# Side-chain swaps in an antibody against a helix-turn-helix protein

The target is a helix-turn-helix domain-containing protein from Enterobacteriaceae.

Target sequence: MAASPDIIKNNLEAIWELPENERSQISVFKFILSRSSISRSSLNKVLKDLNDGGYINIHRGKLLNIKNLPLKY

Starting antibody Fv, with heavy (HC) and light (LC) chains each numbered sequentially: VH: EVQLVESGGGLVQPGRSLRLSCAASGFTFSKYSMHWVRQAPGKGLEWVSGISHDESEKGYADSVKGRFTISRDNAKNSLYLQMNSLRAEDTALYYCAKAYDPYSFFPGPLGVWGQGTMVTVSS VL: DIQMTQSPSSVSASVGDRVTITCRATQGIKYNLAWYQQKPGKAPKLLIYAADVLLSGVPSRFSGSGSGTDFTLTISSLQPEDFATYYCQQYFSDPLTFGGGTKVEIK

The predicted pose of the binder on its target:
């Protein structure tokens, strides 16, 4: 587990604050892997944990919903 | 509504110093990385320096390292560039620029730009 | 440092033409590539980020593509307001670097 939770959460918040027509162009995996040094396996685990916990909803690679992420900004 | 207003430019002799300021409004300043980009007359764009939203990361172009210092005051919504040991090749219009996305990693894309403040370094 | 080579340096074109501008990085930058438009006397304006994401309010005739080292900006049907200088910029690593610019002018 190499990546900071803040890095992933900051990228998710950044995507969510974008206009919907820009979000529809963005693959969450591609976007975060491009902008960080996190491994694909670590990213998958964190996104899965966030999805299972009900904090995000990703469908076909797109971020559909985000709730109150469990961290301080 | 987002506005960035640069100031502090002017005509100075080589070896002297200037301090540029950028006053920001219309957005939550403390969420965004901020950058200085310069453009010499008739030339292209050159990134000069950037600073993360929380000041944990700073970056400089090789041409300015050791001479320029970027800083920010999140309470005053202000970005600064201290420019020491100025040279003729530093002559340019200096833009303040805001990162497009909040809490972005430094570095990131530049979403909003000011109109620039002119710095002329001449004997 | 990552250098960005942009070509052509200028292009003369007519309204309605398809214009293609390329940008090459000296190292892989994944999708961390932005395109800017600058008109004379004005600050640059962000058009595209993440190589292919078009900002809201930017006309759909603009598109971006590429990843890694080779990137393209395309204007599918040039309009009078598109005569400007275009810059690519990598934001993969410090220091950020711009391409040299492509001036699109009326023929």

Every structure and outcome here comes from computation, not measurement.

## Around target Leu18 and Glu22

Trial 1 swaps LC Tyr49 to Val and LC Leu55 to Asn. The framework tyrosine lies against target Leu18 and Glu22, hydrogen-bonding to the latter, while the CDR-L2 leucine grazes Glu22. In summary, the prediction is a large setback. No reliable pose emerges. Valine may be too short to cover Leu18, though either swap could be responsible.

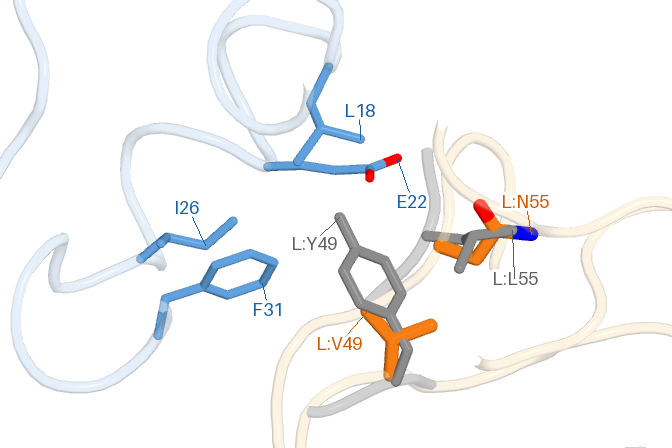
LC Tyr49 to Val and LC Leu55 to Asn on the earlier pose, with old side chains gray, new ones orange, and target Leu18, Glu22, Ile26 and Phe31 blue. In every panel, a dashed line is a polar contact in that particular model; only those that persist from model to model count as bonds in the text.

Trial 2 swaps HC Tyr32 to Arg and HC Tyr100 to Phe. Tyr32, in CDR-H1, brushes target Glu17; Tyr100, in CDR-H3, rests on target Leu18 and Glu22 and hydrogen-bonds to Glu22. Modelling places the pair far below the current lead, still the starting design. The binding mode is uncertain. Phenylalanine cannot make that hydrogen bond, a plausible cost, but the arginine may also contribute.

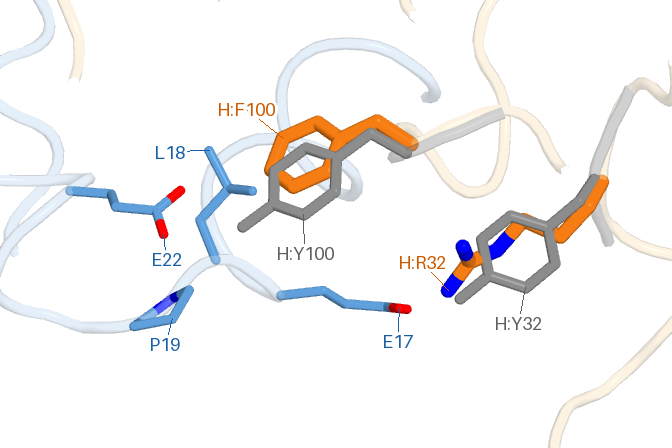
HC Tyr32 to Arg and HC Tyr100 to Phe on the earlier pose, near target Glu17, Leu18, Pro19 and Glu22.

Trial 3 swaps LC Tyr49 to Phe, removing the hydroxyl that bonds to target Glu22. Against the current lead, this variant wins on predicted affinity and takes its place. The ring keeps target Leu18 and adds Ile26, while LC Ser56 loses contact with target Pro19. A nonpolar ring probably suits this hydrophobic patch.

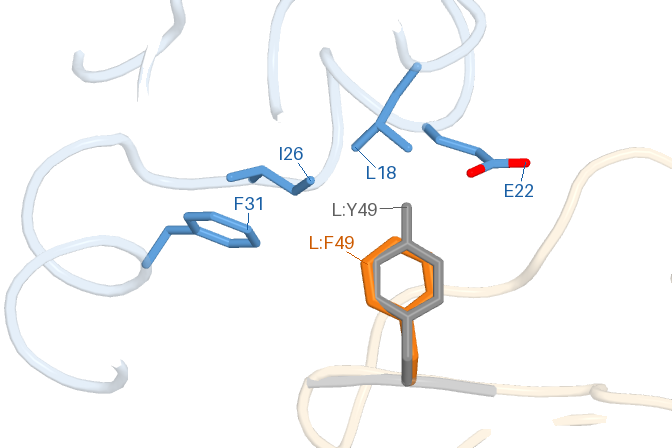
LC Tyr49 to Phe beside target Leu18, Glu22, Ile26 and Phe31.

## CDR-L2 and CDR-H3

Trial 4 swaps LC Val53 to Ala and LC Leu54 to Ser. The valine nestles against target Glu22, Gln25 and Ile26; the leucine's backbone hydrogen-bonds to Gln25. Under these swaps, predicted binding is much worse, and the antibody cannot be placed reliably. Serine could keep a backbone bond, so lost valine packing is a reasonable but untested suspect.

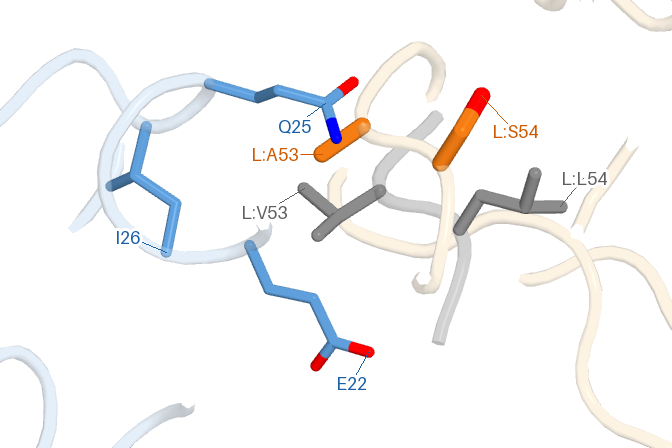
LC Val53 to Ala and LC Leu54 to Ser near target Glu22, Gln25 and Ile26.

Trial 5 swaps HC Phe105 to Ala and LC Leu54 to Ile. In the current lead, the phenylalanine only skims target Asn10, and the leucine bonds to target Gln25. The predicted effect is negligible, so neither swap is kept. Alanine grazes target Arg35, and isoleucine preserves the backbone bond. The large ring appears dispensable.

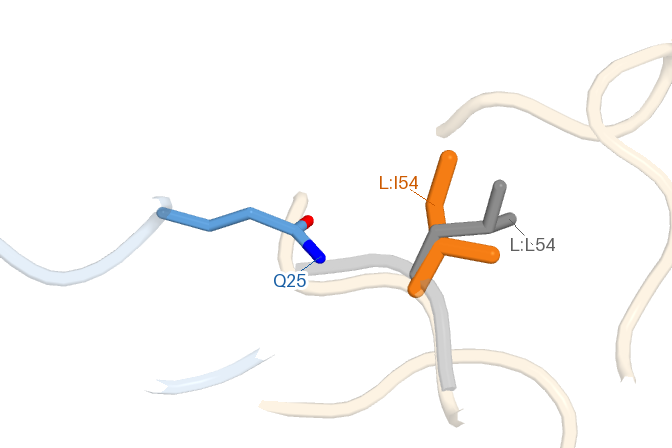
LC Leu54 to Ile beside target Gln25.

Trial 6 swaps HC Tyr100 to Lys, replacing the ring that meets target Leu18 and hydrogen-bonds to Glu22. In summary, this is a major predicted setback, with no dependable pose. A positive charge near glutamate is evidently not enough; a flexible chain may lack the shape this site needs.

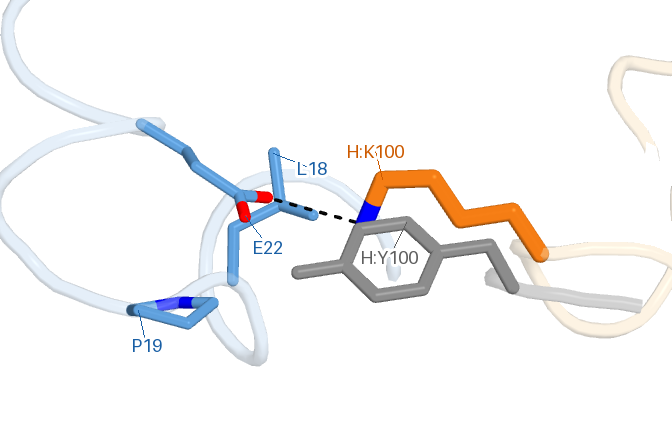
HC Tyr100 to Lys near target Leu18, Pro19 and Glu22.

Trial 7 swaps HC Pro102 to Ile and LC Leu55 to Lys. The proline sits on target Ala14 and Glu17, and the leucine brushes target Glu22. Modelling places the pair above the current lead, and both are carried forward. Isoleucine extends the packing to target Glu13, while lysine still only grazes Glu22. LC Phe49 and LC Ser56 gain packing, though Ser56 loses a hydrogen bond to Glu22 and HC Lys31 its salt bridge to Glu17. Fuller coverage of the helix may help, but neither swap is isolated.

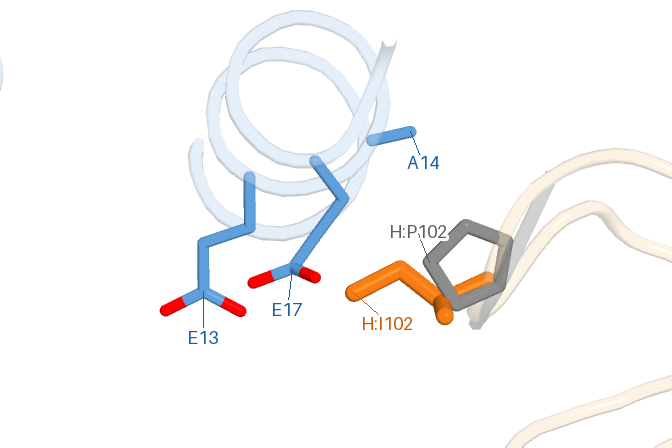
HC Pro102 to Ile against target Glu13, Ala14 and Glu17.

## The acidic patch at target Glu17 and Glu22

Trial 8 swaps HC Lys31 to Arg and LC Phe49 to Tyr. The CDR-H1 lysine has no stable contact, and the phenylalanine lies on target Leu18 and Glu22. The variant ties with the current lead on predicted affinity and is set aside. Arginine brushes target Glu17. Tyrosine and LC Ser56 regain hydrogen bonds to Glu22, but Ser56 loses packing, so the changes may cancel.

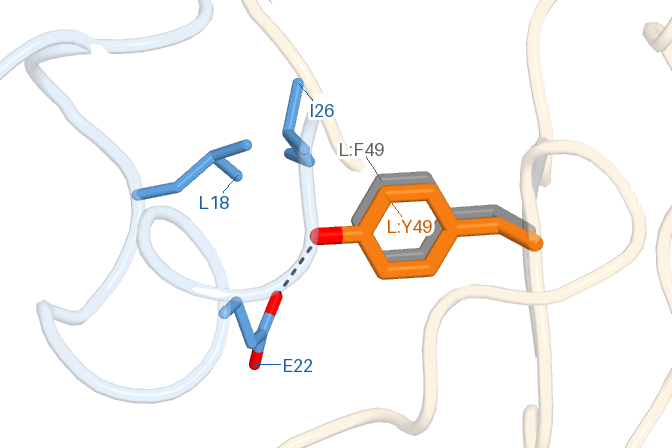
LC Phe49 to Tyr beside target Leu18, Glu22 and Ile26.

Trial 9 swaps HC Lys31 to Arg and HC Tyr100 to His. The lysine lacks a steady partner; the tyrosine contacts target Leu18 and Glu22. Under this pair, predicted binding is better, and it becomes the current lead. Arginine again only brushes target Glu17. Histidine keeps the Glu22 hydrogen bond with less packing. Like tyrosine, it offers a ring and a donor together, which phenylalanine and lysine do not, though it cannot take sole credit.

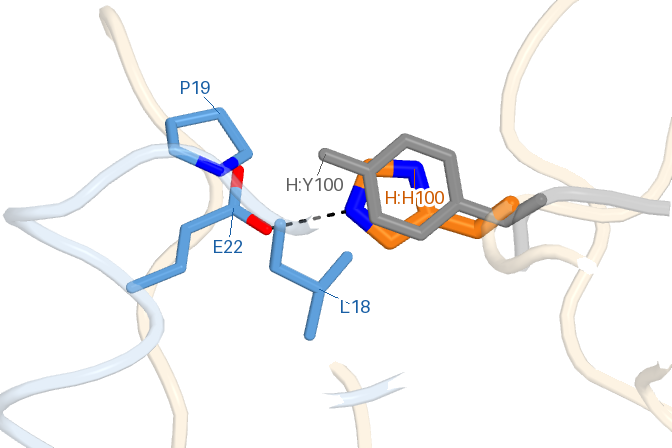
HC Tyr100 to His near target Leu18, Pro19 and Glu22.

## The helix end at target Ser34 and Arg35

Trial 10 swaps HC Asp101 to Gly and HC Phe105 to Gln. The aspartate forms a salt bridge with target Arg35, and the phenylalanine skims target Asn10. The predicted effect is about nil, and the current lead stays. Glycine grazes target Glu17 and Leu18, and glutamine grazes Ile7 and Arg35. HC Ile102 loses target Ala14, while HC Tyr32 gains a hydrogen bond to Glu17, perhaps offsetting the missing bridge.

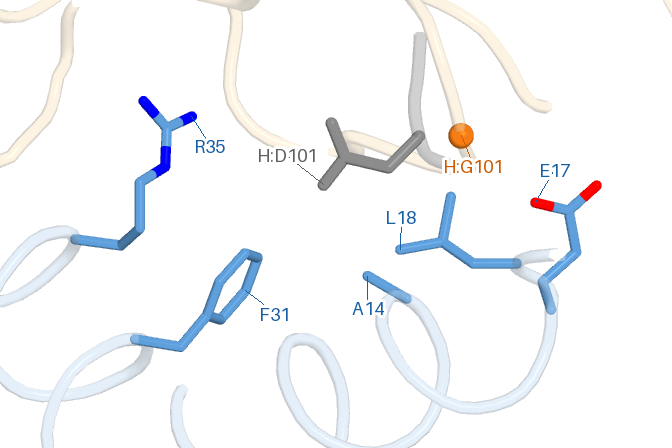
HC Asp101 to Gly among target Ala14, Glu17, Leu18, Phe31 and Arg35.

Trial 11 swaps LC Asn32 to Leu and LC Ser56 to Pro. The CDR-L1 asparagine hydrogen-bonds to the backbone of target Ser34. The CDR-L2 serine lies against target Pro19 and Glu22, bonding to Asn21 and, through its backbone, Glu22. In summary, a large setback is predicted, without a trustworthy pose. Leucine has no polar side chain, and proline has neither a hydroxyl nor a backbone NH, so both sites probably lose hydrogen bonds.

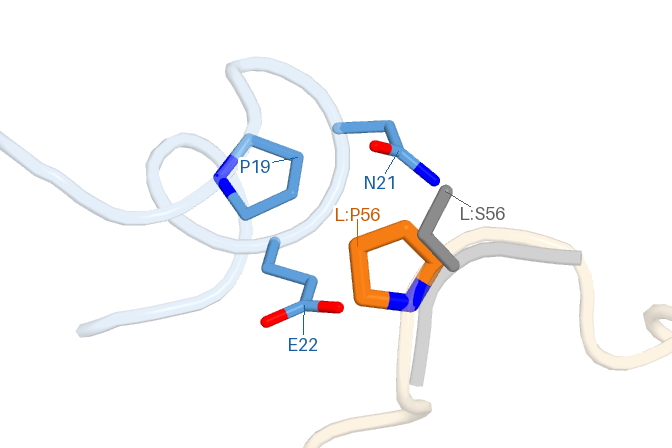
LC Ser56 to Pro on the earlier pose, near target Pro19, Asn21 and Glu22.

Trial 12 swaps LC Lys30 to Tyr and LC Leu54 to Tyr. The lysine touches target Ser34 and hydrogen-bonds to the backbones of Leu33 and Ser36; the leucine bonds to target Gln25. Modelling places the pair far below the current lead. LC Tyr30 retains only the Ser34 contact, while LC Tyr54 keeps its bond and adds packing on Gln25. Despite some gains elsewhere, LC Tyr31 loses its backbone bond to Ser34, and LC Val53 and Ser56 lose packing. Lysine's charge likely suits the exposed carbonyls at this helix end, although either swap could do the damage.

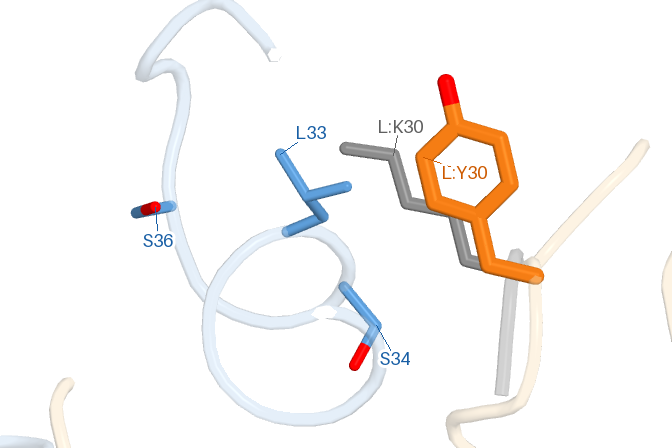
LC Lys30 to Tyr beside target Leu33, Ser34 and Ser36.

Trial 13 swaps LC Asn32 to Asp and LC Tyr91 to Phe. The asparagine bonds to the backbone of target Ser34, and the CDR-L3 tyrosine brushes target Arg35. Against the current lead, the variant loses on predicted affinity. Phenylalanine still brushes Arg35, and aspartate bonds to the Ser34 side chain instead. Like leucine, aspartate has no side-chain donor for a backbone carbonyl, which may explain the loss.

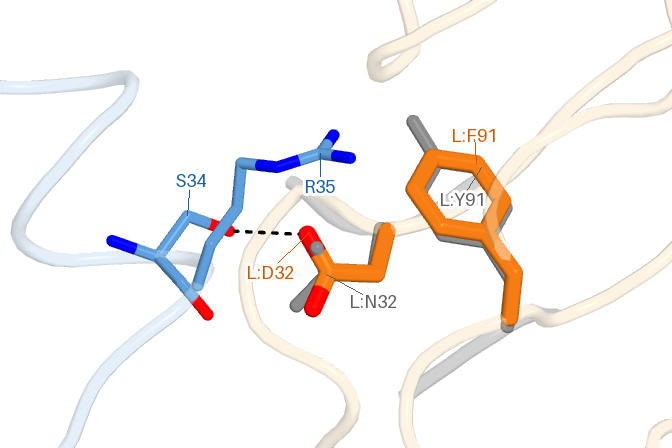
LC Asn32 to Asp and LC Tyr91 to Phe near target Ser34 and Arg35.

## Charged partners at target Glu17 and Lys30

Trial 14 swaps HC Arg31 to His, where arginine just reaches target Glu17. Under this swap, predicted binding is essentially unaffected, and arginine stays. Histidine makes no stable contact. This position apparently contributes little, hinting that HC His100 mattered more in trial 9.

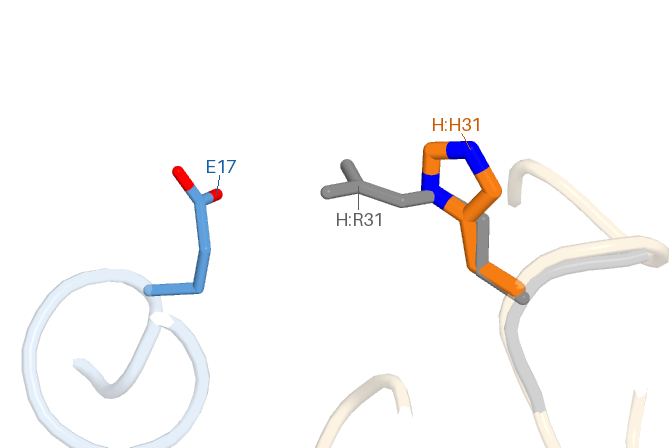
HC Arg31 to His near target Glu17.

Trial 15 swaps HC Phe105 to Gly and LC Asp52 to Glu. The phenylalanine skims target Asn10, and the CDR-L2 aspartate forms a salt bridge with target Lys30. The predicted effect is favorable, and both swaps are kept. Glutamate preserves the bridge, and glycine has no steady contact. HC Ile102 gains a backbone hydrogen bond to Asn10, HC Tyr103 moves from Asn10 to target Arg35, and LC Ser56 loses packing. Glycine may let CDR-H3 resettle, or glutamate may reach more comfortably; the pair cannot separate these explanations.

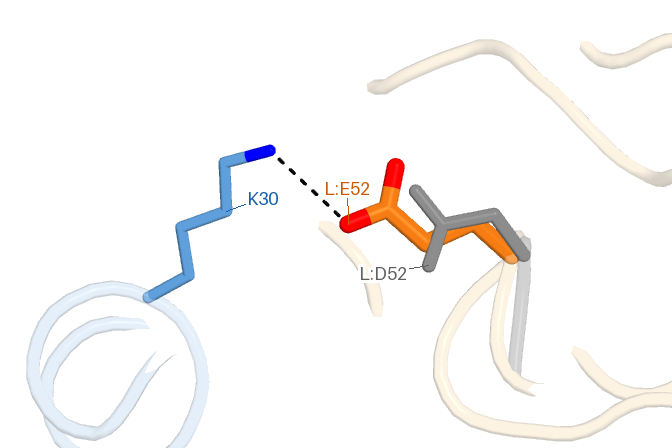
LC Asp52 to Glu beside target Lys30.

## The whole interface

The trial 15 design is the best overall, with a confidently modelled interface and far better predicted binding than the start. It carries HC Arg31, His100, Ile102 and Gly105, and LC Phe49, Glu52 and Lys55.

Final sequence: VH: EVQLVESGGGLVQPGRSLRLSCAASGFTFSRYSMHWVRQAPGKGLEWVSGISHDESEKGYADSVKGRFTISRDNAKNSLYLQMNSLRAEDTALYYCAKAHDIYSGFPGPLGVWGQGTMVTVSS VL: DIQMTQSPSSVSASVGDRVTITCRATQGIKYNLAWYQQKPGKAPKLLIFAAEVLKSGVPSRFSGSGSGTDFTLTISSLQPEDFATYYCQQYFSDPLTFGGGTKVEIK

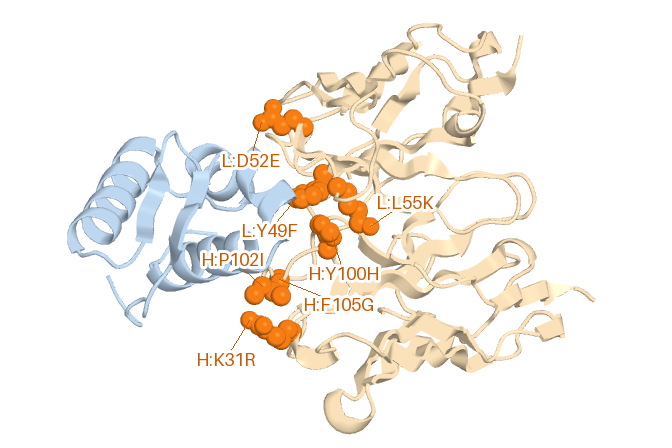
The final complex, with the target pale blue, the binder pale orange and changed side chains as orange spheres.

The predictions favor a ring at LC 49, preferably phenylalanine, over target Leu18 and Ile26, with LC Val53 packed alongside. For target Glu22, they favor a hydrogen-bonding ring at HC 100 and serine at LC 56. At the helix end around target Ser34, they favor donors, LC Lys30 and Asn32, while target Lys30 pairs with an acid at LC 52. The favored CDR-H3 lays HC Ile102 along target Glu13, Ala14 and Glu17, and needs no bulk at HC 105. HC 31 and the HC Asp101 salt bridge appear more forgiving.

Lysine at HC 100 is the clearest thing to avoid. Paired swaps also caution against shrinking LC 49 or 53, placing phenylalanine at HC 100, and removing donors at LC 30, 32 or 56.